# An antibody Fv against a phosphopantetheine-binding protein

The target is a phosphopantetheine-binding protein from an unclassified *Streptomyces*.

Target sequence: MSEPATNTAAHASAPLTRETLLTDIAEVLDEDPGNIGWDDDLLDVGLDSIRLMHLTVRWRAAGVDIALLDLATETTPGAWWDLIQAADGHRQEATTPPTP

Starting Fv, with VH and VL each numbered sequentially: VH: DVQLQESGPSLVKPSQTLSLTCSVTGDSVTSSRWSWIRKFPGNRLEYMGYVNRRGNTFYNPSLKSRISITRDTSKNQYYLDLNSVTTEDTATYYCANYSGSYWGQGTLVTVSA VL: DIVLTQSPATLSVTPGNSVSLSCRASQSISLLLHWYQQKSHESPRLLIKFARLLESGIPSRFSGSGSGTDFTLSINSVETEDFGMYFCQQRAQLPLTFGGGTKLEIK

Predicted complex (target, then binder):
């Protein structure tokens, strides 16, 4: 219940991990993280378009470049983790142009 | 670990119903979406449809009035019924989870008089 | 339906050399593409998820790249067990669809 000390965007959280992914999902769904399985279809756990938008906004603000369509198409935590990893690796790949 | 096994007839006569079973071990049939895919002679793959965790289905429109995918949670199995088959339905049939990480070994079904 | 066009249809390679296989989608599918390998008398084996992510247990000589409509599967230093069929699959729109495949064969 403590307040941050005047810091703003500089206190952005650590990179998304499997654990923080589940915690963020559980928070939006008002669930305990332990009640959400990696292969659970989140539509069955209460995910809707509003909650999905909240997660997308949160993750984009944290620097995760992910498309809403991708998350809406594949709706399990495991698929979301994979999509986030696939998108995040894009930044490393762009440092060297490919040769023919 | 998750394992899938197809079973059913290898020969079906035209106009009959092709019926296949997928037995799932290492996971519950209610814990994922489960698919049927077939591979025709000549290496063409076709996604046929799925049954999801709630028992709702998707069917490829190319098969829509002929296909039914069902499940039996007590046996931990799901099923394919394909009605009114023709020789063009000759293929190897696979069960797989929706993500594509687990596949059965496949079963060749020949439709012939 | 979204059409996936794989090229070349057949690719002959000497083991130890590297290759690239192409998959082109008829419309943008973002990252929603999987790559599969299928050897003779086996079921498909998932290699690459979402265009770029290597599936667990797949050798690091396999890699994937691309987004939108143009995708590439690369195999560095092809080994003898790599010969077989390779299929891409789009996951952006039901029905899921597969490319026509690329046959990787020994030169």

Every structure, gain, loss and tie described here is a computed estimate rather than a measurement.

## Round 1: VH R53→S

VH R53, in CDR-H2, packs against target loop residue D40 and forms a salt bridge with it. With serine in its place, the variant is superior by the score and becomes the working design.

VH S53 gives up D40 and hydrogen-bonds to target D44, while VL L32 loses touch with target T73. A short hydroxyl side chain may cost less to hold in position than a flexible arginine.

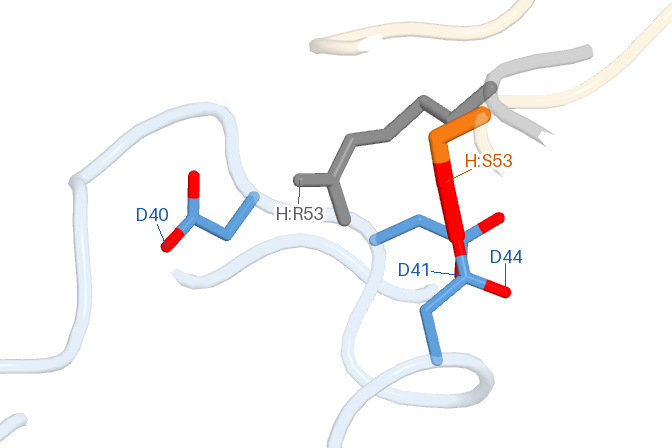
VH R53→S beside target D40, D41 and D44, with the old side chain gray, the new one orange and target residues blue. Each close-up shows one of several predicted models, with close polar atoms joined by dashes; the text follows the consensus of the predictions, so the two can differ.

## Round 2: VL L31→F

In CDR-L1, VL L31 rests on the target's helical A86 and A87. The phenylalanine variant proves far inferior by the score, so leucine stays.

The ring only grazes A87, and target D44 trades its salt bridge with VH R54 for a hydrogen bond with VH N52. Two alanines offer a shallow surface, which a branched leucine probably fits better than a rigid ring.

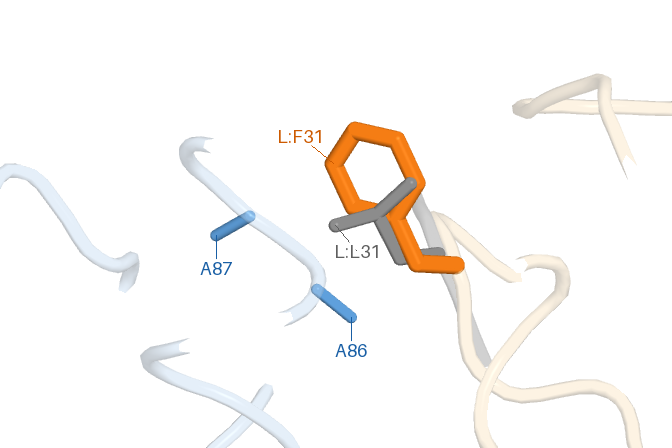
VL L31→F with target A86 and A87.

## Round 3: VL S30→H

VL S30, also in CDR-L1, hydrogen-bonds to target D70 on a helix. Histidine leaves the score essentially level, and the working design keeps serine.

VL H30 preserves the bond and adds packing against D70, though VH R54 loses its salt bridge to target D44. The position seems to have room for a larger hydrogen-bond donor.

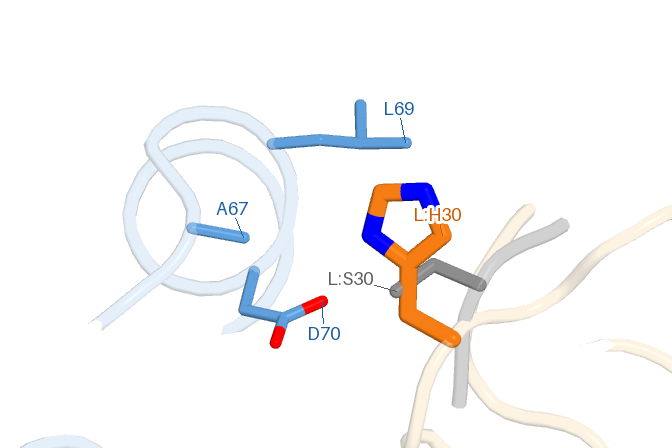
VL S30→H near target A67, L69 and D70.

## Round 4: VH S53→P

This mutation puts proline in place of the serine that hydrogen-bonds to target D44. By the score the result is inferior, and it is set aside.

VH P53 packs on target D41, VH R54 gains a backbone hydrogen bond with D44, and VL L53 slips off target Q85. Proline cannot donate a hydrogen bond and constrains the loop, either of which could explain the decline.

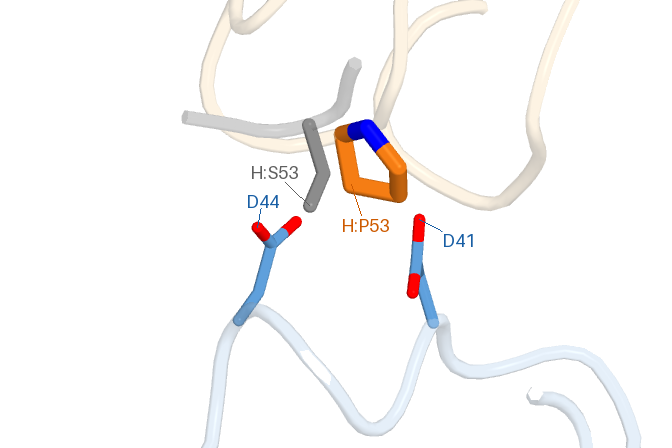
VH S53→P with target D41 and D44.

## Round 5: VH R54→Y and VL F50→Y

VH R54, in CDR-H2, engages target D44 through packing, a salt bridge and a hydrogen bond to its backbone. VL F50, in CDR-L2, covers target E74, A79, D82 and L83. The double mutant is comparable by the score, and neither tyrosine is adopted.

VH Y54 merely packs on D44, which picks up a hydrogen bond from VH N52. VL Y50 hydrogen-bonds to E74 but leaves A79, and VL R91 adds packing on E74. Both mutations may be neutral, or their effects may cancel.

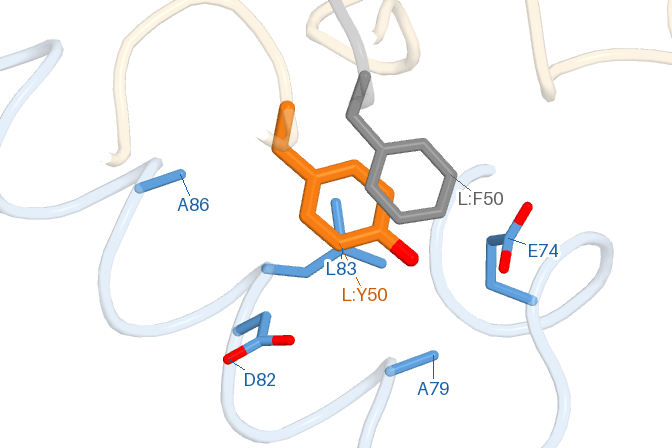
VL F50→Y among target E74, A79, D82, L83 and A86.

## Round 6: VL S30→P and VL L53→I

VL S30 supplies a hydrogen bond to target D70, and VL L53 in CDR-L2 lies across target D82 and Q85. Together, proline and isoleucine are inferior by the score and are not kept.

VL P30 only brushes target A67, L69 and D70, while VL I53 packs on Q85 and A86, away from D82. The missing hydrogen bond is a plausible cause, but the altered packing could matter as much.

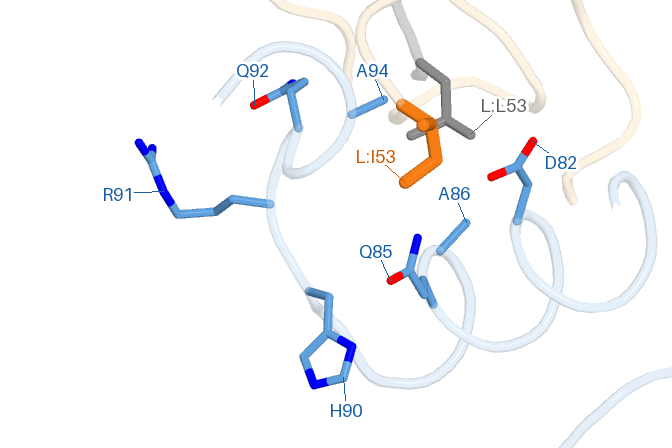
VL L53→I near target D82, Q85, A86 and H90.

## Round 7: VL L32→K

VL L32, in CDR-L1, packs against target D70 and L83. Lysine here is inferior by the score, leaving the working design unchanged.

VL K32 retains that packing and hydrogen-bonds to target T73 and the backbone of L69 and D70, but VL S30 loses its bond to D70. The new bonds may not repay the cost of stripping water from a charge beside hydrophobic L83.

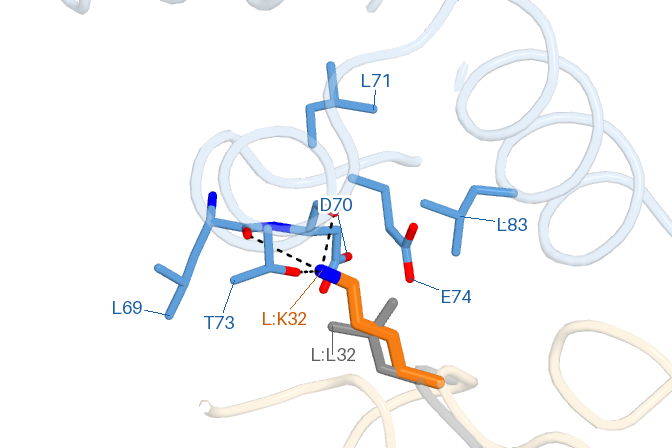
VL L32→K with target L69, D70, T73 and L83.

## Round 8: VL S30→M and VL L31→F

These mutations replace the serine bonded to target D70 and the leucine lying on target A86 and A87. The score marks the pair as far inferior, and both are dropped.

The complex cannot be modelled reliably, so there are no new contacts to interpret. VL L31→F was very damaging alone and may account for the result, leaving the effect of methionine unknown.

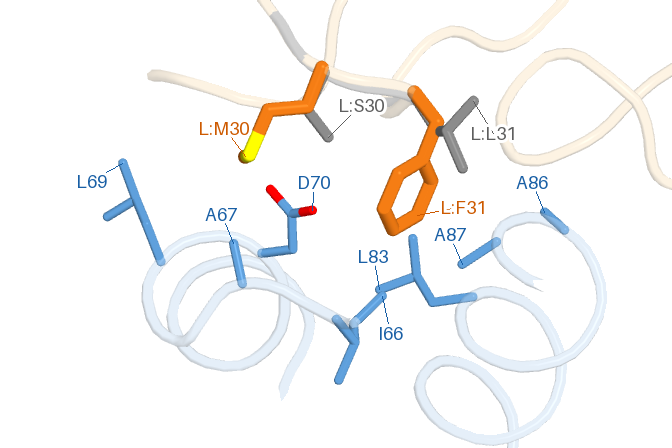
VL S30→M and L31→F, overlaid on the earlier pose near target D70, A86 and A87.

## Round 9: VH R54→N and VL L32→F

VH R54 holds its salt bridge and other contacts with target D44, while VL L32 meets target D70 and L83. This combination is superior by the score, and both mutations enter the working design.

VH N54 hydrogen-bonds to D44, and VL F32 reaches target T73 as well as D70 and L83. Elsewhere, VH S32 settles on target D39 and VH Y98 on target E74. Less favorably, VH D27 approaches the like-charged D39 and VH R33 loses a salt bridge to target D41. Broader packing by the ring is a likely contributor, though this round cannot divide the credit.

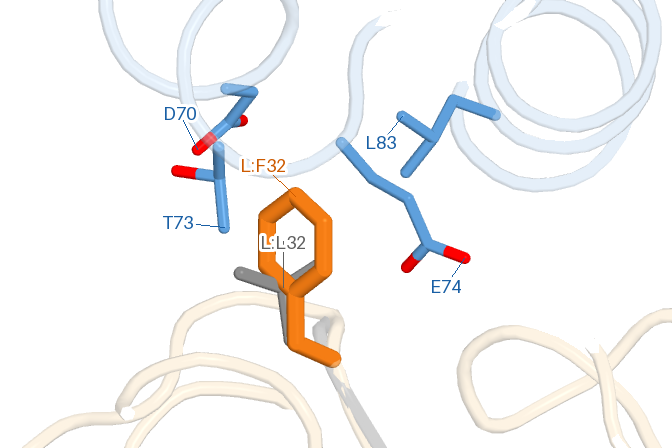
VL L32→F with target D70, T73, E74 and L83, the old binder overlaid on the new pose.

## Round 10: VH N54→D and VL R91→Y

VH N54 hydrogen-bonds to target D44, and VL R91 in CDR-L3 forms a salt bridge with target loop residue E74. The variant with both mutations is far inferior by the score and is discarded.

No dependable pose emerges. Aspartate would face another carboxylate, and tyrosine would remove the countercharge to E74, so either could be responsible.

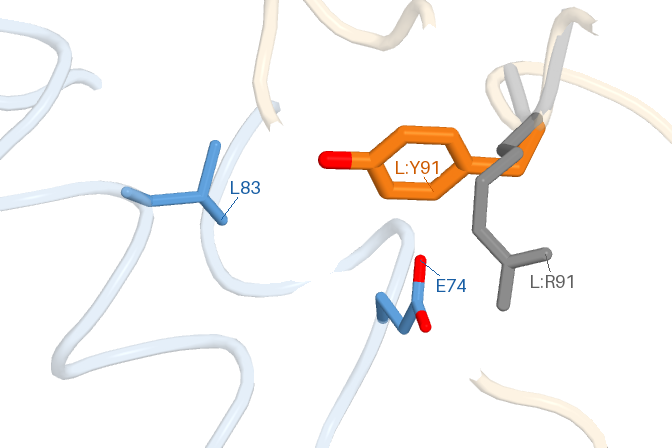
VL R91→Y, overlaid on the earlier pose beside target E74 and L83.

## Round 11: VH S32→L

VH S32, in CDR-H1, sits against target loop residue D39. By the score, leucine is far inferior, and serine remains.

VH L32 still packs on D39. Target E74 exchanges VH Y98 for VL F32 as a packing partner, and VL R52 shifts its packing from target A86 to H90. A bulky nonpolar group may suit the acidic loop poorly, but the contacts do not explain so large a drop.

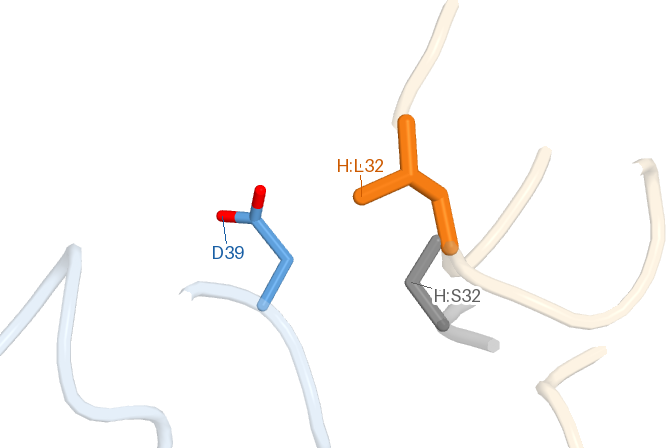
VH S32→L against target D39.

## Round 12: VL L31→M

Methionine now replaces the leucine resting on target A86 and A87. It is inferior by the score and is not carried forward.

VL M31 leaves both alanines for target L83, and VH Y98 loses contact with target E74. Since phenylalanine also fails to cover the alanines, leucine's shape appears to matter beyond its hydrophobicity.

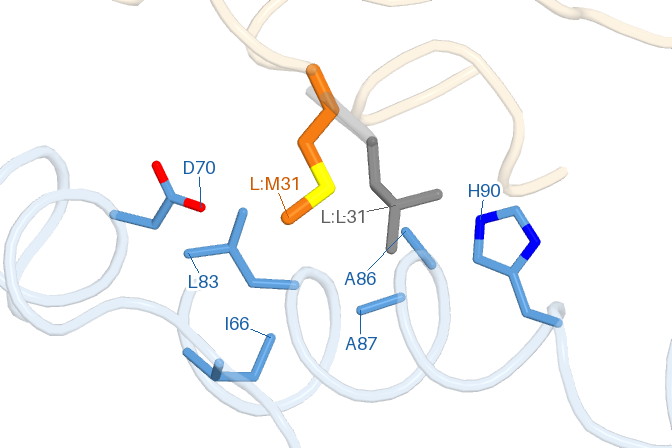
VL L31→M near target L83, A86 and A87.

## Round 13: VL R91→E

This mutation reverses the charge of the residue salt-bridged to target E74. The outcome is far inferior by the score, so the working design retains arginine.

Again no trustworthy pose is found. Glutamate would turn attraction into repulsion, and together with round 10 this suggests that the positive charge helps anchor the complex.

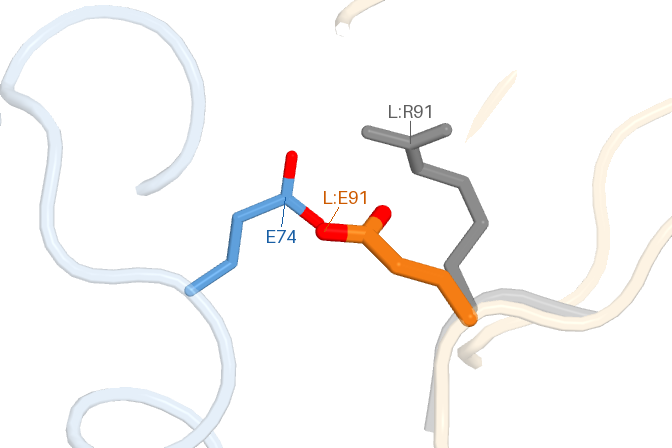
VL R91→E, overlaid on the earlier pose beside target E74.

## Round 14: VH Y98→L

VH Y98, in CDR-H3, packs on target E74. The score finds leucine inferior, and tyrosine is kept.

VL F32 moves against E74, while VH L98 makes no lasting target contact. VH R33 gains a salt bridge to target D39, but VH S32 leaves D39 and VH S53 loses its bond to target D44. Tyrosine's reach may help seat the whole VH side.

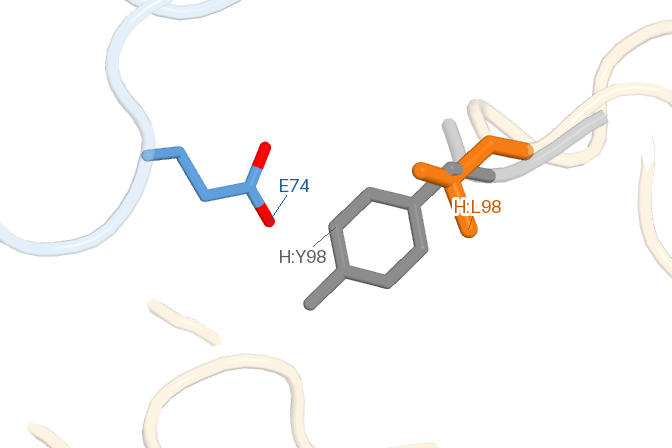
VH Y98→L with target E74.

## Round 15: VH S31→T and VL L53→K

VH S31 in CDR-H1 only skims target D39 and D40, whereas VL L53 packs on target D82 and Q85. Combined, the mutations are far inferior by the score, and neither is retained.

VH T31 remains peripheral. VL K53 leaves Q85 and forms a salt bridge with D82, already paired with framework residue VL K49. VH R33 regains target D41, while VH Y98 loses target E74. Crowding two lysines together may be costly, although threonine cannot be cleared of blame.

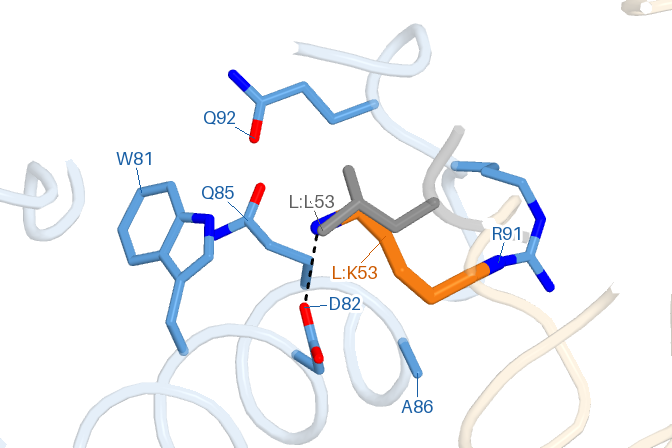
VL L53→K near target D82, Q85 and A86.

## Round 16: VL F32→N

The ring of VL F32 spans target D70, T73 and L83. Asparagine turns out far inferior by the score, so phenylalanine stays.

VL N32 makes a hydrogen bond to D70 but loses the packing. VH R33 engages target D41 and T75, while VH S32 and VH Y98 lose their contacts. As with lysine, polar bonds seem a poor substitute for nonpolar coverage here.

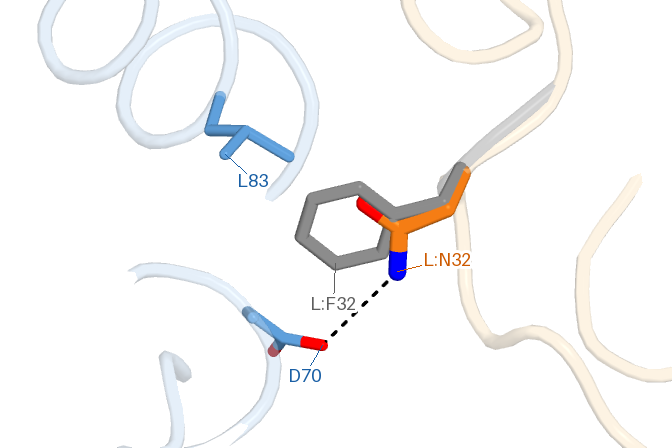
VL F32→N with target D70 and L83, the old binder overlaid on the new pose.

## Round 17: VH N54→S

VH N54, hydrogen-bonded to target D44, is shortened to serine. The two versions are about equal by the score, and the working design keeps asparagine.

VH S54 makes a hydrogen bond to the same aspartate, and nothing else changes. Either small neutral donor appears sufficient.

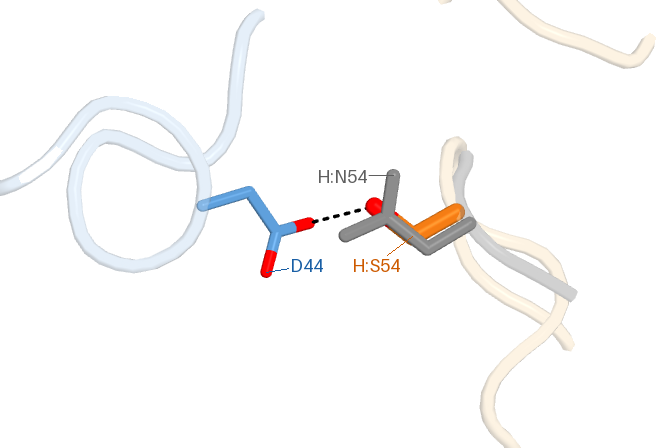
VH N54→S with target D44, the old binder overlaid on the new pose.

## Round 18: VL S30→R

Arginine replaces the serine that hydrogen-bonds to target D70. Superior by the score, this variant becomes the working design.

VL R30 forms a salt bridge with D70, packs on target L69 and hydrogen-bonds to target T73. The pose shifts, and VH R33 recovers its salt bridge to target D41. Arginine probably offers a combination of reach and charge that serine and histidine lack.

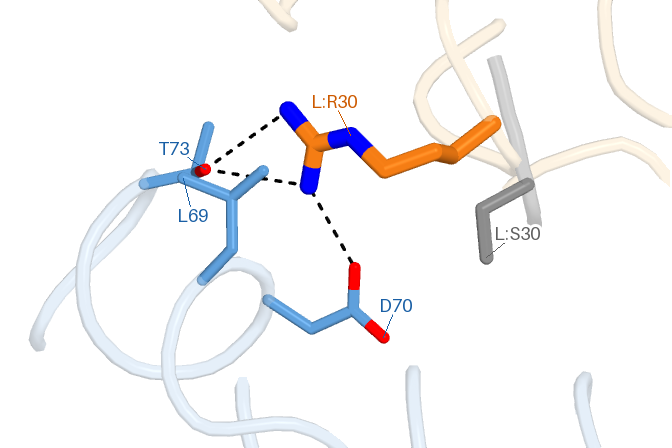
VL S30→R with target L69, D70 and T73.

## What the target wants from a binder

The best design overall carries VH R53→S, VH R54→N, VL S30→R and VL L32→F. It is far superior to the start by the score, and its interface is predicted with confidence.

Final sequence: VH: DVQLQESGPSLVKPSQTLSLTCSVTGDSVTSSRWSWIRKFPGNRLEYMGYVNSNGNTFYNPSLKSRISITRDTSKNQYYLDLNSVTTEDTATYYCANYSGSYWGQGTLVTVSA VL: DIVLTQSPATLSVTPGNSVSLSCRASQSIRLFLHWYQQKSHESPRLLIKFARLLESGIPSRFSGSGSGTDFTLSINSVETEDFGMYFCQQRAQLPLTFGGGTKLEIK

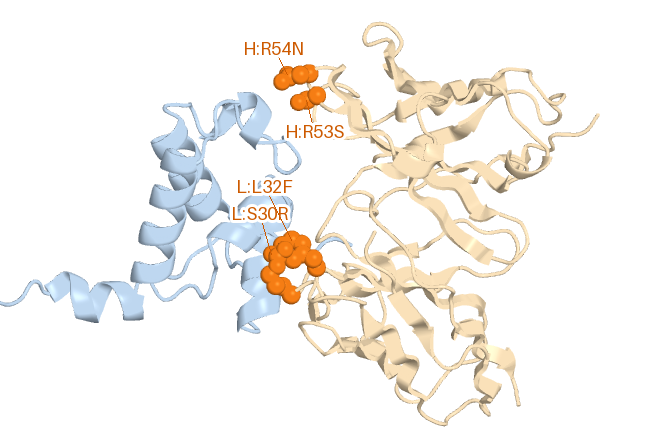
The final complex, with the target pale blue, the binder pale orange and side chains that differ from the start shown as orange spheres.

The predictions favor well-fitted hydrophobic side chains on the target's helices: leucine at VL 31 over A86 and A87, and phenylalanine at VL 32 across D70, T73 and L83. VL F50 and VL L53 extend this packing around target D82, though neither is tested alone.

Beside that patch, they favor arginine at VL 30 for target D70 and at VL 91 for target E74, with VH Y98 also packing on E74. VL K49 and VH R33 supply further salt bridges that are not directly tested. Target D44 is well served by small neutral donors, serine at VH 53 and asparagine or serine at VH 54, while target D39 prefers serine to leucine at VH 32.

The predictions disfavor an acid facing target E74, polar residues at VL 32, phenylalanine or methionine at VL 31, and proline at VH 53. Although this target surface is acidic, added positive charge appears to help only where it fits without displacing useful nonpolar packing.